Nanobody replacements against a Streptomyces monooxygenase family protein

The target is an antibiotic biosynthesis monooxygenase family protein from Streptomyces.

Target sequence: MTDDGITLIDAWEVPEDRIDESLARWRERVGLIHTAPGFRDARLHRGLHPESRLGLVNVAHWDSVEARDEALAHPAFTASAATAAGYATVHGGWYQVAAAFRTERIDAKVDDASIRSPLGIVPLQPFGTYTGSSKRW

Starting nanobody (VHH), numbered sequentially along the chain: QVQLQESGGGLVQAGGSLRLSCAASGIIISVNILAWYRQTPGKQRERIAIITTAGDTSYVDSVKGRFTISRDDAKNTMYLQMNSLIPEDTAVYYCNLVDLQTEEMRPFWGRGTQVTVSS

The two are predicted to dock like this:
Amino acid sequence: MTDDGITLIDAWEVPEDRIDESLARWRERVGLIHTAPGFRDARLHRGLHPESRLGLVNVAHWDSVEARDEALAHPAFTASAATAAGYATVHGGWYQVAAAFRTERIDAKVDDASIRSPLGIVPLQPFGTYTGSSKRW
Amino acid sequence: QVQLQESGGGLVQAGGSLRLSCAASGIIISVNILAWYRQTPGKQRERIAIITTAGDTSYVDSVKGRFTISRDDAKNTMYLQMNSLIPEDTAVYYCNLVDLQTEEMRPFWGRGTQVTVSS
Repeated sequence: MTDDGITLIDAWEVPEDRIDESLARWRERVGLIHTAPGFRDARLHRGLHPESRLGLVNVAHWDSVEARDEALAHPAFTASAATAAGYATVHGGWYQVAAAFRTERIDAKVDDASIRSPLGIVPLQPFGTYTGSSKRW
Repeated sequence: QVQLQESGGGLVQAGGSLRLSCAASGIIISVNILAWYRQTPGKQRERIAIITTAGDTSYVDSVKGRFTISRDDAKNTMYLQMNSLIPEDTAVYYCNLVDLQTEEMRPFWGRGTQVTVSS
């Protein structure tokens, strides 16, 4: 029914020529923390606008702020991930879902008398189900 | 199919040594993150050693200086050398691999091998 977790959103100011390096470091960091108590999932987004100062955005889901703080304080989870790249600035915070919407995919022409979702009436799913996939952009 | 198989566990007296092996098939270890975990009944699984793709290692304090994680890329096998064993090291030991090569990164686990340290 509900997702009690919280969302960490980190926006990174990263030089364009360092984006691939930042992605590789992010992959390694997730590999280090994937079994930390309270970790759920994470997805890294690459900016599509060439003038965007926020070239990468990490969206991660945790059980709580305390769970993440404990994971980052534990030496086994921070040894190689602790070196923040000196070339990046990170702006981050914690969020909860305040509102959600999922659209129906309506292709081409639709008869007025039959306008409805292709799958009938489907209740909204929890935010994590809608956005919890680890798939790329 | 990816498989990880631990071996080398057993019964050993305190002060003794064991070497655990984790043979991987269906995946190449040299480009992925590898770790050893251990678990005692009623407790959460604990990561005790990790080795990164660059070869950097890290250990929890309780094993630092006594345990050494290593890998042999030619044999596609990871190791844990365990020296100066104490009864508190008694646990089931699991190897772990995190696949860094796919878009959807995923962990793989071995079935575990029992290590028992008698006093």

All structures and binding effects described here are computed, and none has been measured.

1. What do p.Leu100Tyr and p.Pro107Ser do in the binder's CDR3 loop? The starting design has no reliable placement on the target, so neither old residue has contacts to report. Result: the mutant ranks worse, and the starting sequence remains the working design. The mutant cannot be placed reliably either, which leaves the drop unexplained.

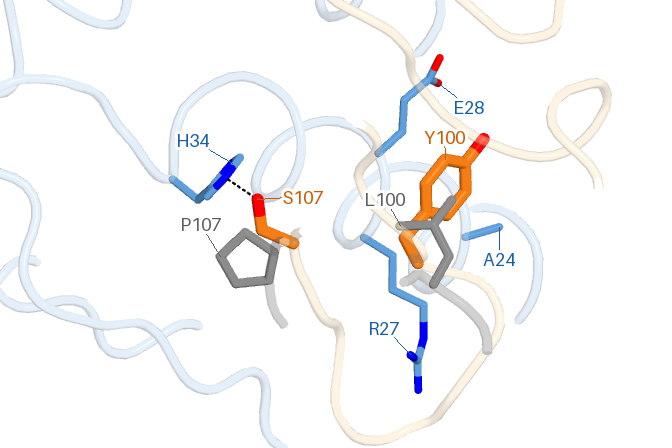
The replacements p.Leu100Tyr and p.Pro107Ser, with old side chains in gray, new ones in orange, and target Ala24, Arg27, Glu28 and His34 in blue. Each close-up shows one of several predicted models, with close polar atoms joined by dashes; only those that persist from model to model count as bonds in the text.

2. How does the binder respond to p.Ile50Phe in CDR2 and p.Val98Thr in CDR3? Two aliphatic residues with unknown partners give way to an aromatic ring and a small polar side chain. Result: predicted affinity decreases, and both replacements are dropped. There is still no trustworthy pose from which to read a cause.

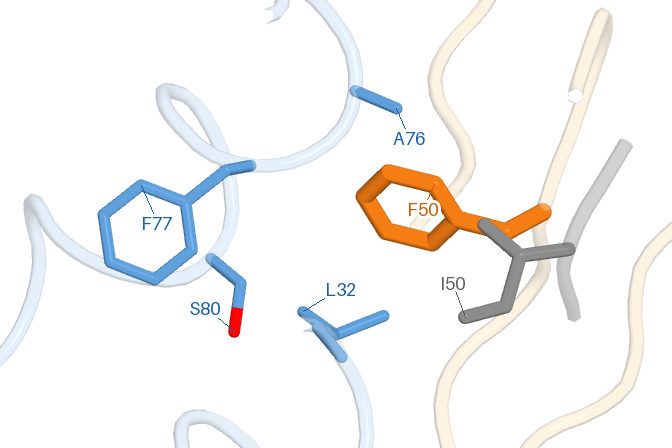
The p.Ile50Phe site with target Leu32, Ala76, Phe77 and Ser80.

3. What happens when two side chains shrink, through p.Thr52Ser in CDR2 and p.Val98Ala in CDR3? Neither old residue has an established contact. Result: the pair is predicted to be deleterious and is not kept. The binder's position stays uncertain, so contacts offer no explanation.

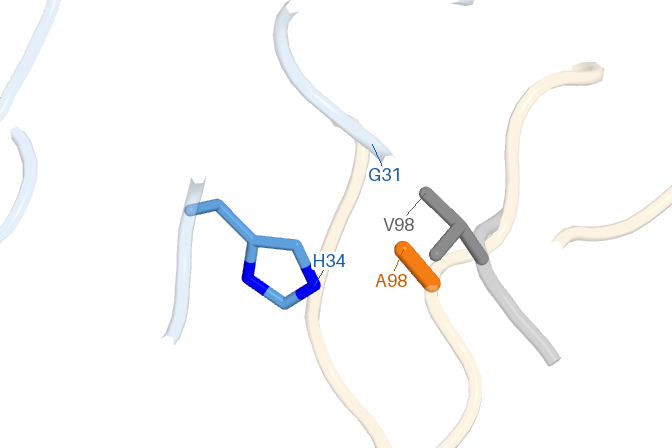
The p.Val98Ala site with target Gly31 and His34.

4. What comes of adding charges to CDR3 with p.Asn96Lys and p.Leu100Glu? What the old amide and hydrophobic side chains touch is again unknown. Result: this mutant is predicted to bind more weakly, and the working design is unchanged. Without a dependable model of the complex, neither charge can be singled out.

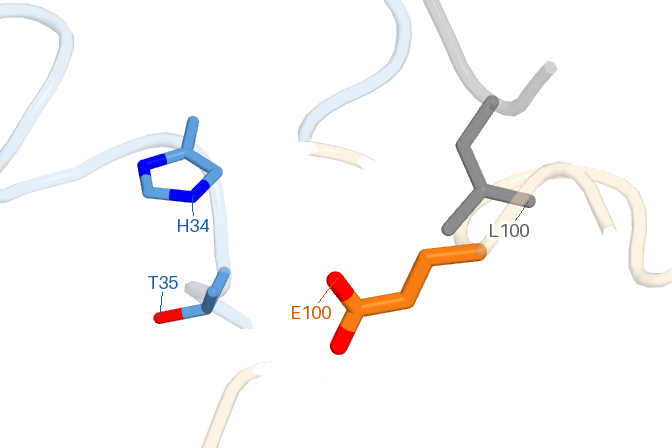
The p.Leu100Glu site with target His34 and Thr35, the old binder superimposed on the new pose.

5. What does p.Val98Phe do by itself? It exchanges a short, branched CDR3 residue with no assignable contacts for a larger aromatic one. Result: predicted affinity increases greatly, and the mutant becomes the working design. The binder now adopts a credible pose, with Phe98 lying against Val30, Gly31 and His34 on a target helix. Glycine has no side chain, so Gly31 probably leaves a shallow hollow that a broad ring can cover while reaching the neighboring residues. Because this replacement comes alone, the gain belongs to it.

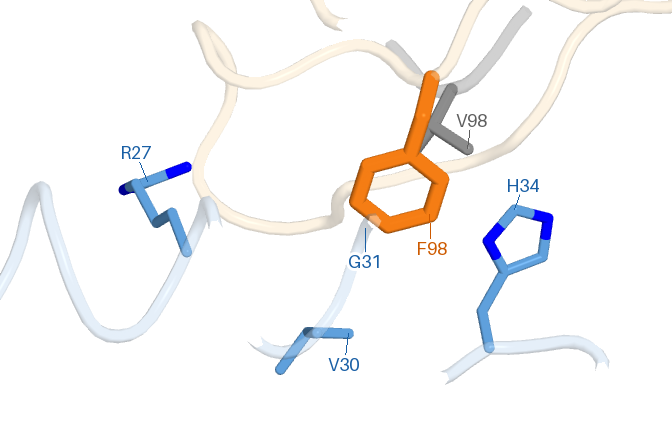
The p.Val98Phe site with target Arg27, Val30, Gly31 and His34.

6. How do p.Ile50Tyr and p.Thr52Leu fare in CDR2? Binder Ile50 rests against target Leu32, while Thr52 only grazes target Glu28. Result: the mutant ranks better, and both replacements join the working design. Tyr50 keeps the contact with Leu32, and Leu52 brushes that same residue. The larger side chains may cover this hydrophobic spot more fully, though the contacts change little and the two effects cannot be separated.

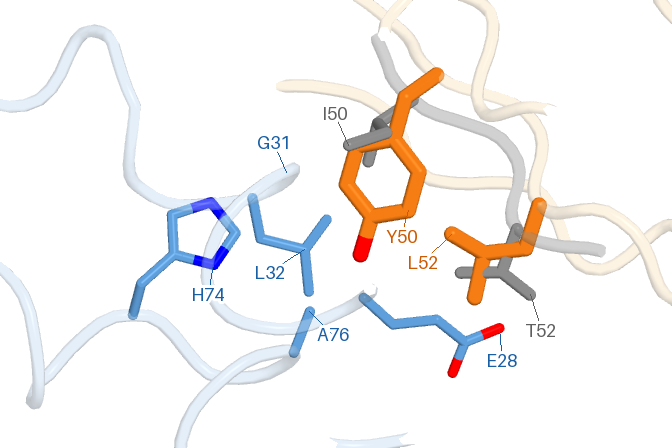
The p.Ile50Tyr and p.Thr52Leu sites with target Glu28, Gly31, Leu32, His74 and Ala76.

7. What is the effect of p.Tyr50Arg with p.Gln101Ser? Binder Tyr50 leans on target Leu32, and Gln101 in CDR3 makes glancing contact with target Arg27. Result: the pair is predicted to weaken binding sharply and is discarded. The binder no longer has a well-defined position. A charged arginine may be a poor partner for leucine, but the serine could also contribute.

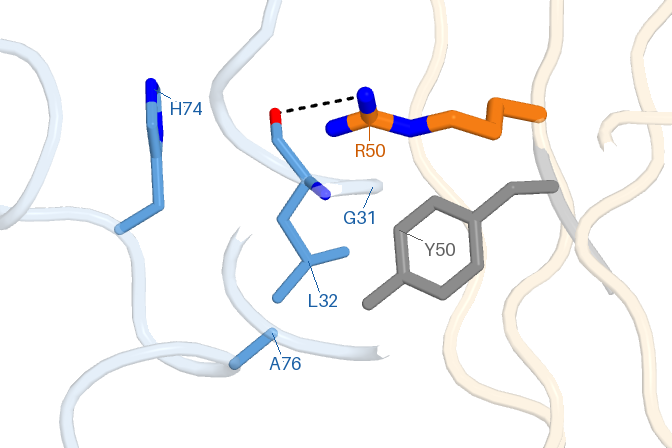
The p.Tyr50Arg site with target Gly31, Leu32, His74 and Ala76.

8. What follows from p.Asn96Leu and p.Phe98Gln in CDR3? Binder Asn96 just reaches target His34, while Phe98 covers target Val30, Gly31 and His34. Result: the mutant ranks far worse, so the working design stands. No convincing pose remains. A flexible, polar glutamine plausibly cannot supply the ring's flat packing surface, although it is not tested apart from Leu96.

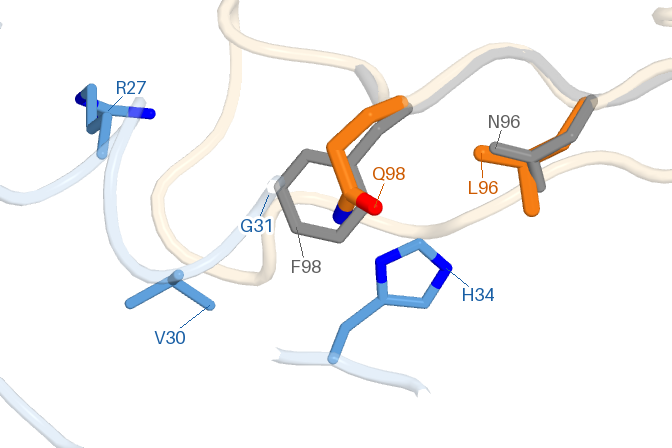
The p.Phe98Gln and p.Asn96Leu sites with target Arg27, Val30, Gly31 and His34, the mutant superimposed on the earlier design's pose.

9. Does p.Asp56Ser change anything? This replacement removes a negative charge from CDR2, where Asp56 has no consistent partner on the target. Result: it is predicted to be neutral, and Asp56 stays. Serine finds no lasting contact either, which suggests that this position contributes little to the interface.

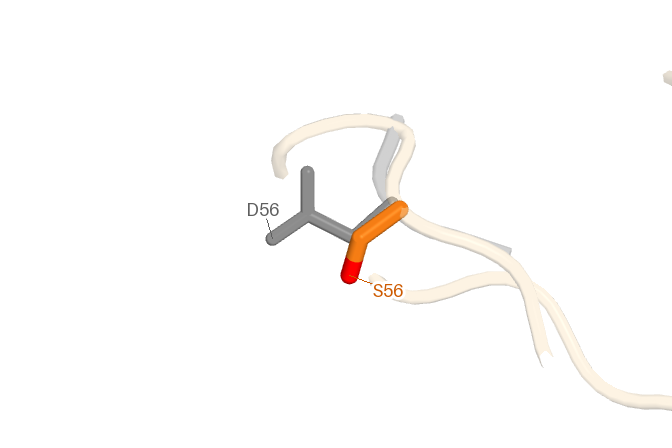
The p.Asp56Ser site, with no target residue near enough to be drawn.

10. What about p.Tyr50Lys together with p.Phe98Tyr? The binder's ring at 50 meets target Leu32, and its ring at 98 meets Val30, Gly31 and His34. Result: predicted affinity decreases steeply, and neither replacement is retained. The pose becomes uncertain. Lysine may suit the hydrophobic Leu32 poorly, or the added hydroxyl at 98 may not fit against the helix; this mutant cannot distinguish the two.

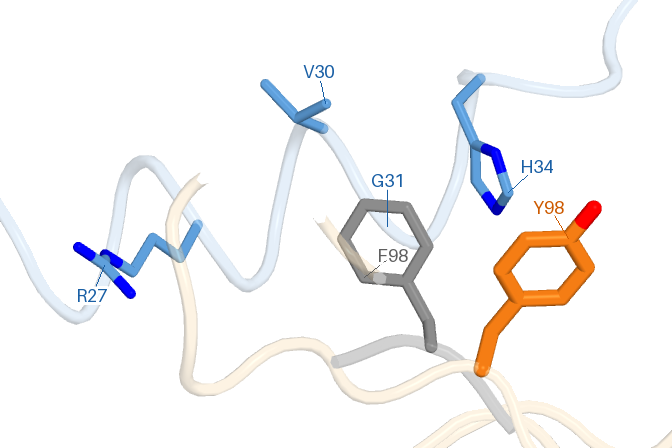
The p.Phe98Tyr site with target Arg27, Val30, Gly31 and His34.

11. How does p.Leu100Met affect CDR3's contacts? Binder Leu100 sits against target Arg27 and Glu28 and makes a backbone hydrogen bond to Arg27. Result: the mutant ranks about the same, so the working design keeps leucine. Methionine reproduces all these contacts, probably because it is similar in size and character and the hydrogen bond uses the main chain.

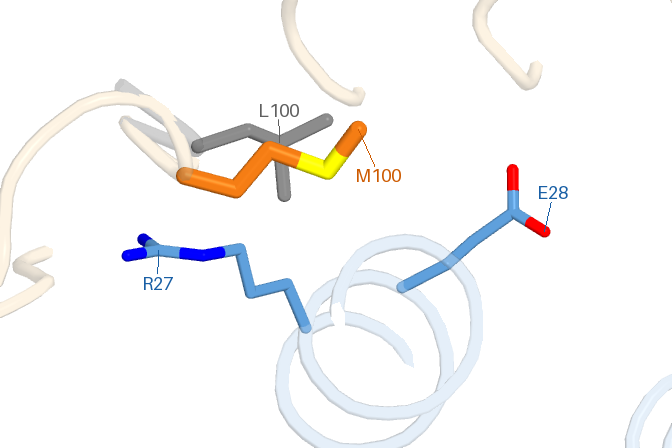
The p.Leu100Met site with target Arg27 and Glu28.

12. Where do p.Phe98Pro and p.Thr102Glu take the design? In CDR3, Phe98 lies over the target patch around Gly31, and Thr102 forms a backbone hydrogen bond to target Arg27. Result: the mutant is predicted to bind far more weakly and is set aside. Its placement is unreliable. Proline removes the aromatic surface and constrains the backbone, a likely cost, though Glu102 may share responsibility.

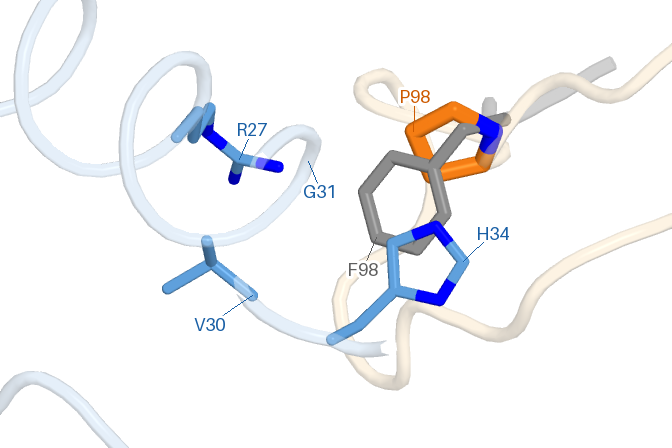
The p.Phe98Pro site with target Arg27, Val30, Gly31 and His34.

13. What if a negative charge moves along CDR3, through p.Glu103Val and p.Pro107Asp? Binder Glu103 lightly touches target Arg27, and Pro107 rests on target His34. Result: the pair is predicted to strengthen binding and enters the working design. Val103 still only skims Arg27, while Asp107 stays against His34 and adds a hydrogen bond to it. In the binder's framework, Arg47 gains a hydrogen bond to the backbone of target Gly31, while Tyr37 and Trp109 lose their contacts with Thr35 in a target loop. The new bonds may help, but neither replacement can be credited alone.

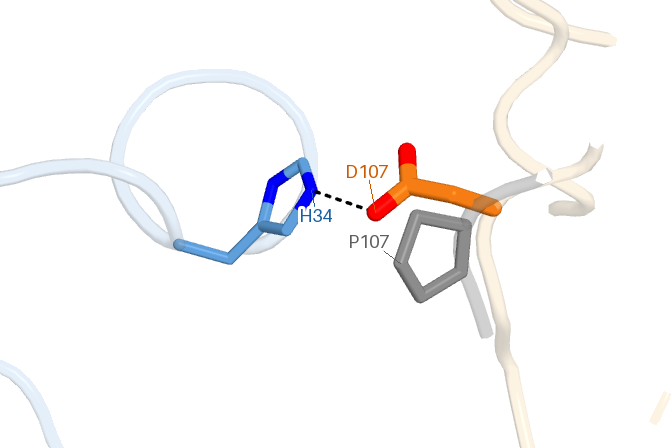
The p.Pro107Asp site with target His34.

14. What happens when p.Tyr50Ile and p.Phe98Val restore two starting residues? Binder Tyr50 contacts target Leu32, and Phe98 spans Val30, Gly31 and His34. Result: the combination is predicted to be strongly deleterious, and both rings stay. Ile50 still meets Leu32, but Val98 reaches only Gly31. Binder Arg47 loses its bond to Gly31 and Met105 leaves target Trp26, although Tyr37 regains its bond to Thr35. Read alongside mutant 5, this points to valine's shorter reach as a likely main cause.

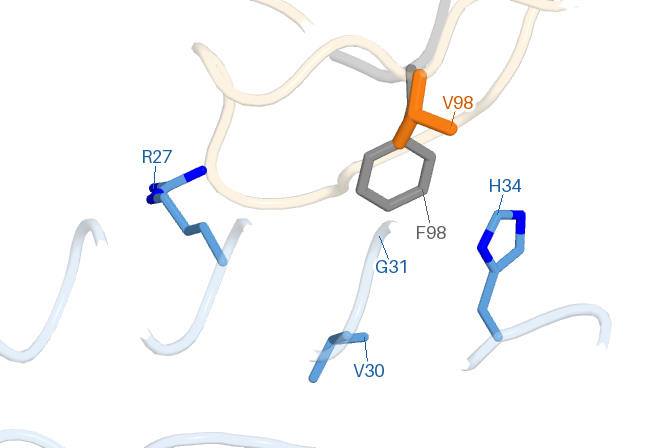
The p.Phe98Val site with target Arg27, Val30, Gly31 and His34.

15. What does trimming a side chain with p.Asp107Ala do? Binder Asp107 both lies against target His34 and hydrogen-bonds to it. Result: predicted affinity is essentially unchanged, and Asp107 is kept. Alanine still touches His34 but cannot make the bond. Binder Arg47 loses its bond to Gly31, while Tyr37 and Trp109 recover their contacts with Thr35. These arrangements may compensate for each other, or the gain in mutant 13 may owe more to losing proline or to p.Glu103Val than to aspartate.

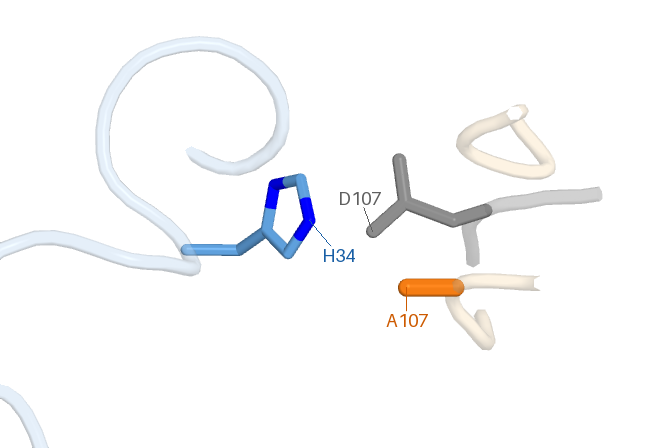
The p.Asp107Ala site with target His34.

The best design overall is mutant 13, carrying p.Ile50Tyr, p.Thr52Leu, p.Val98Phe, p.Glu103Val and p.Pro107Asp. It ranks far better than the start, and its interface is predicted with moderate confidence.

Final sequence: QVQLQESGGGLVQAGGSLRLSCAASGIIISVNILAWYRQTPGKQRERIAYILTAGDTSYVDSVKGRFTISRDDAKNTMYLQMNSLIPEDTAVYYCNLFDLQTVEMRDFWGRGTQVTVSS

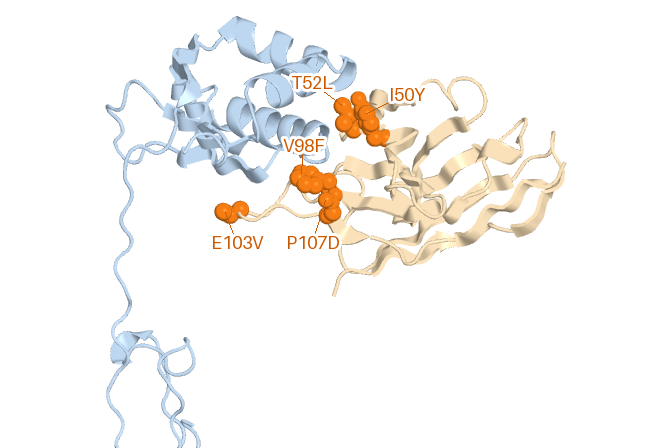
The whole final complex, with the target in pale blue, the binder in pale orange and side chains that differ from the start as orange spheres.

The predictions favor a binder that covers the target's helical surface from Trp26 to His34. The clearest preference is phenylalanine at binder position 98, lying across target Val30, Gly31 and His34. In CDR2, aromatic Tyr50 and hydrophobic Leu52 are favored as a pair, meeting target Leu32 and Glu28 respectively in the final model.

Around this core, binder Ile33 in CDR1 contacts target Glu28 and Gly31, and Met105 contacts Trp26, Arg27 and Val30. Binder Arg47 hydrogen-bonds to the backbone of Gly31 and Leu32, while the backbones of Leu100 and Thr102 bond to Arg27. There is some freedom: leucine or methionine serves at 100, aspartate or alanine at 107, and aspartate or serine at 56.

The predictions argue against small or polar residues or proline at 98, and against positive charge at 50. Each of those was tried alongside another replacement, so these warnings are less certain than the preference for Phe98.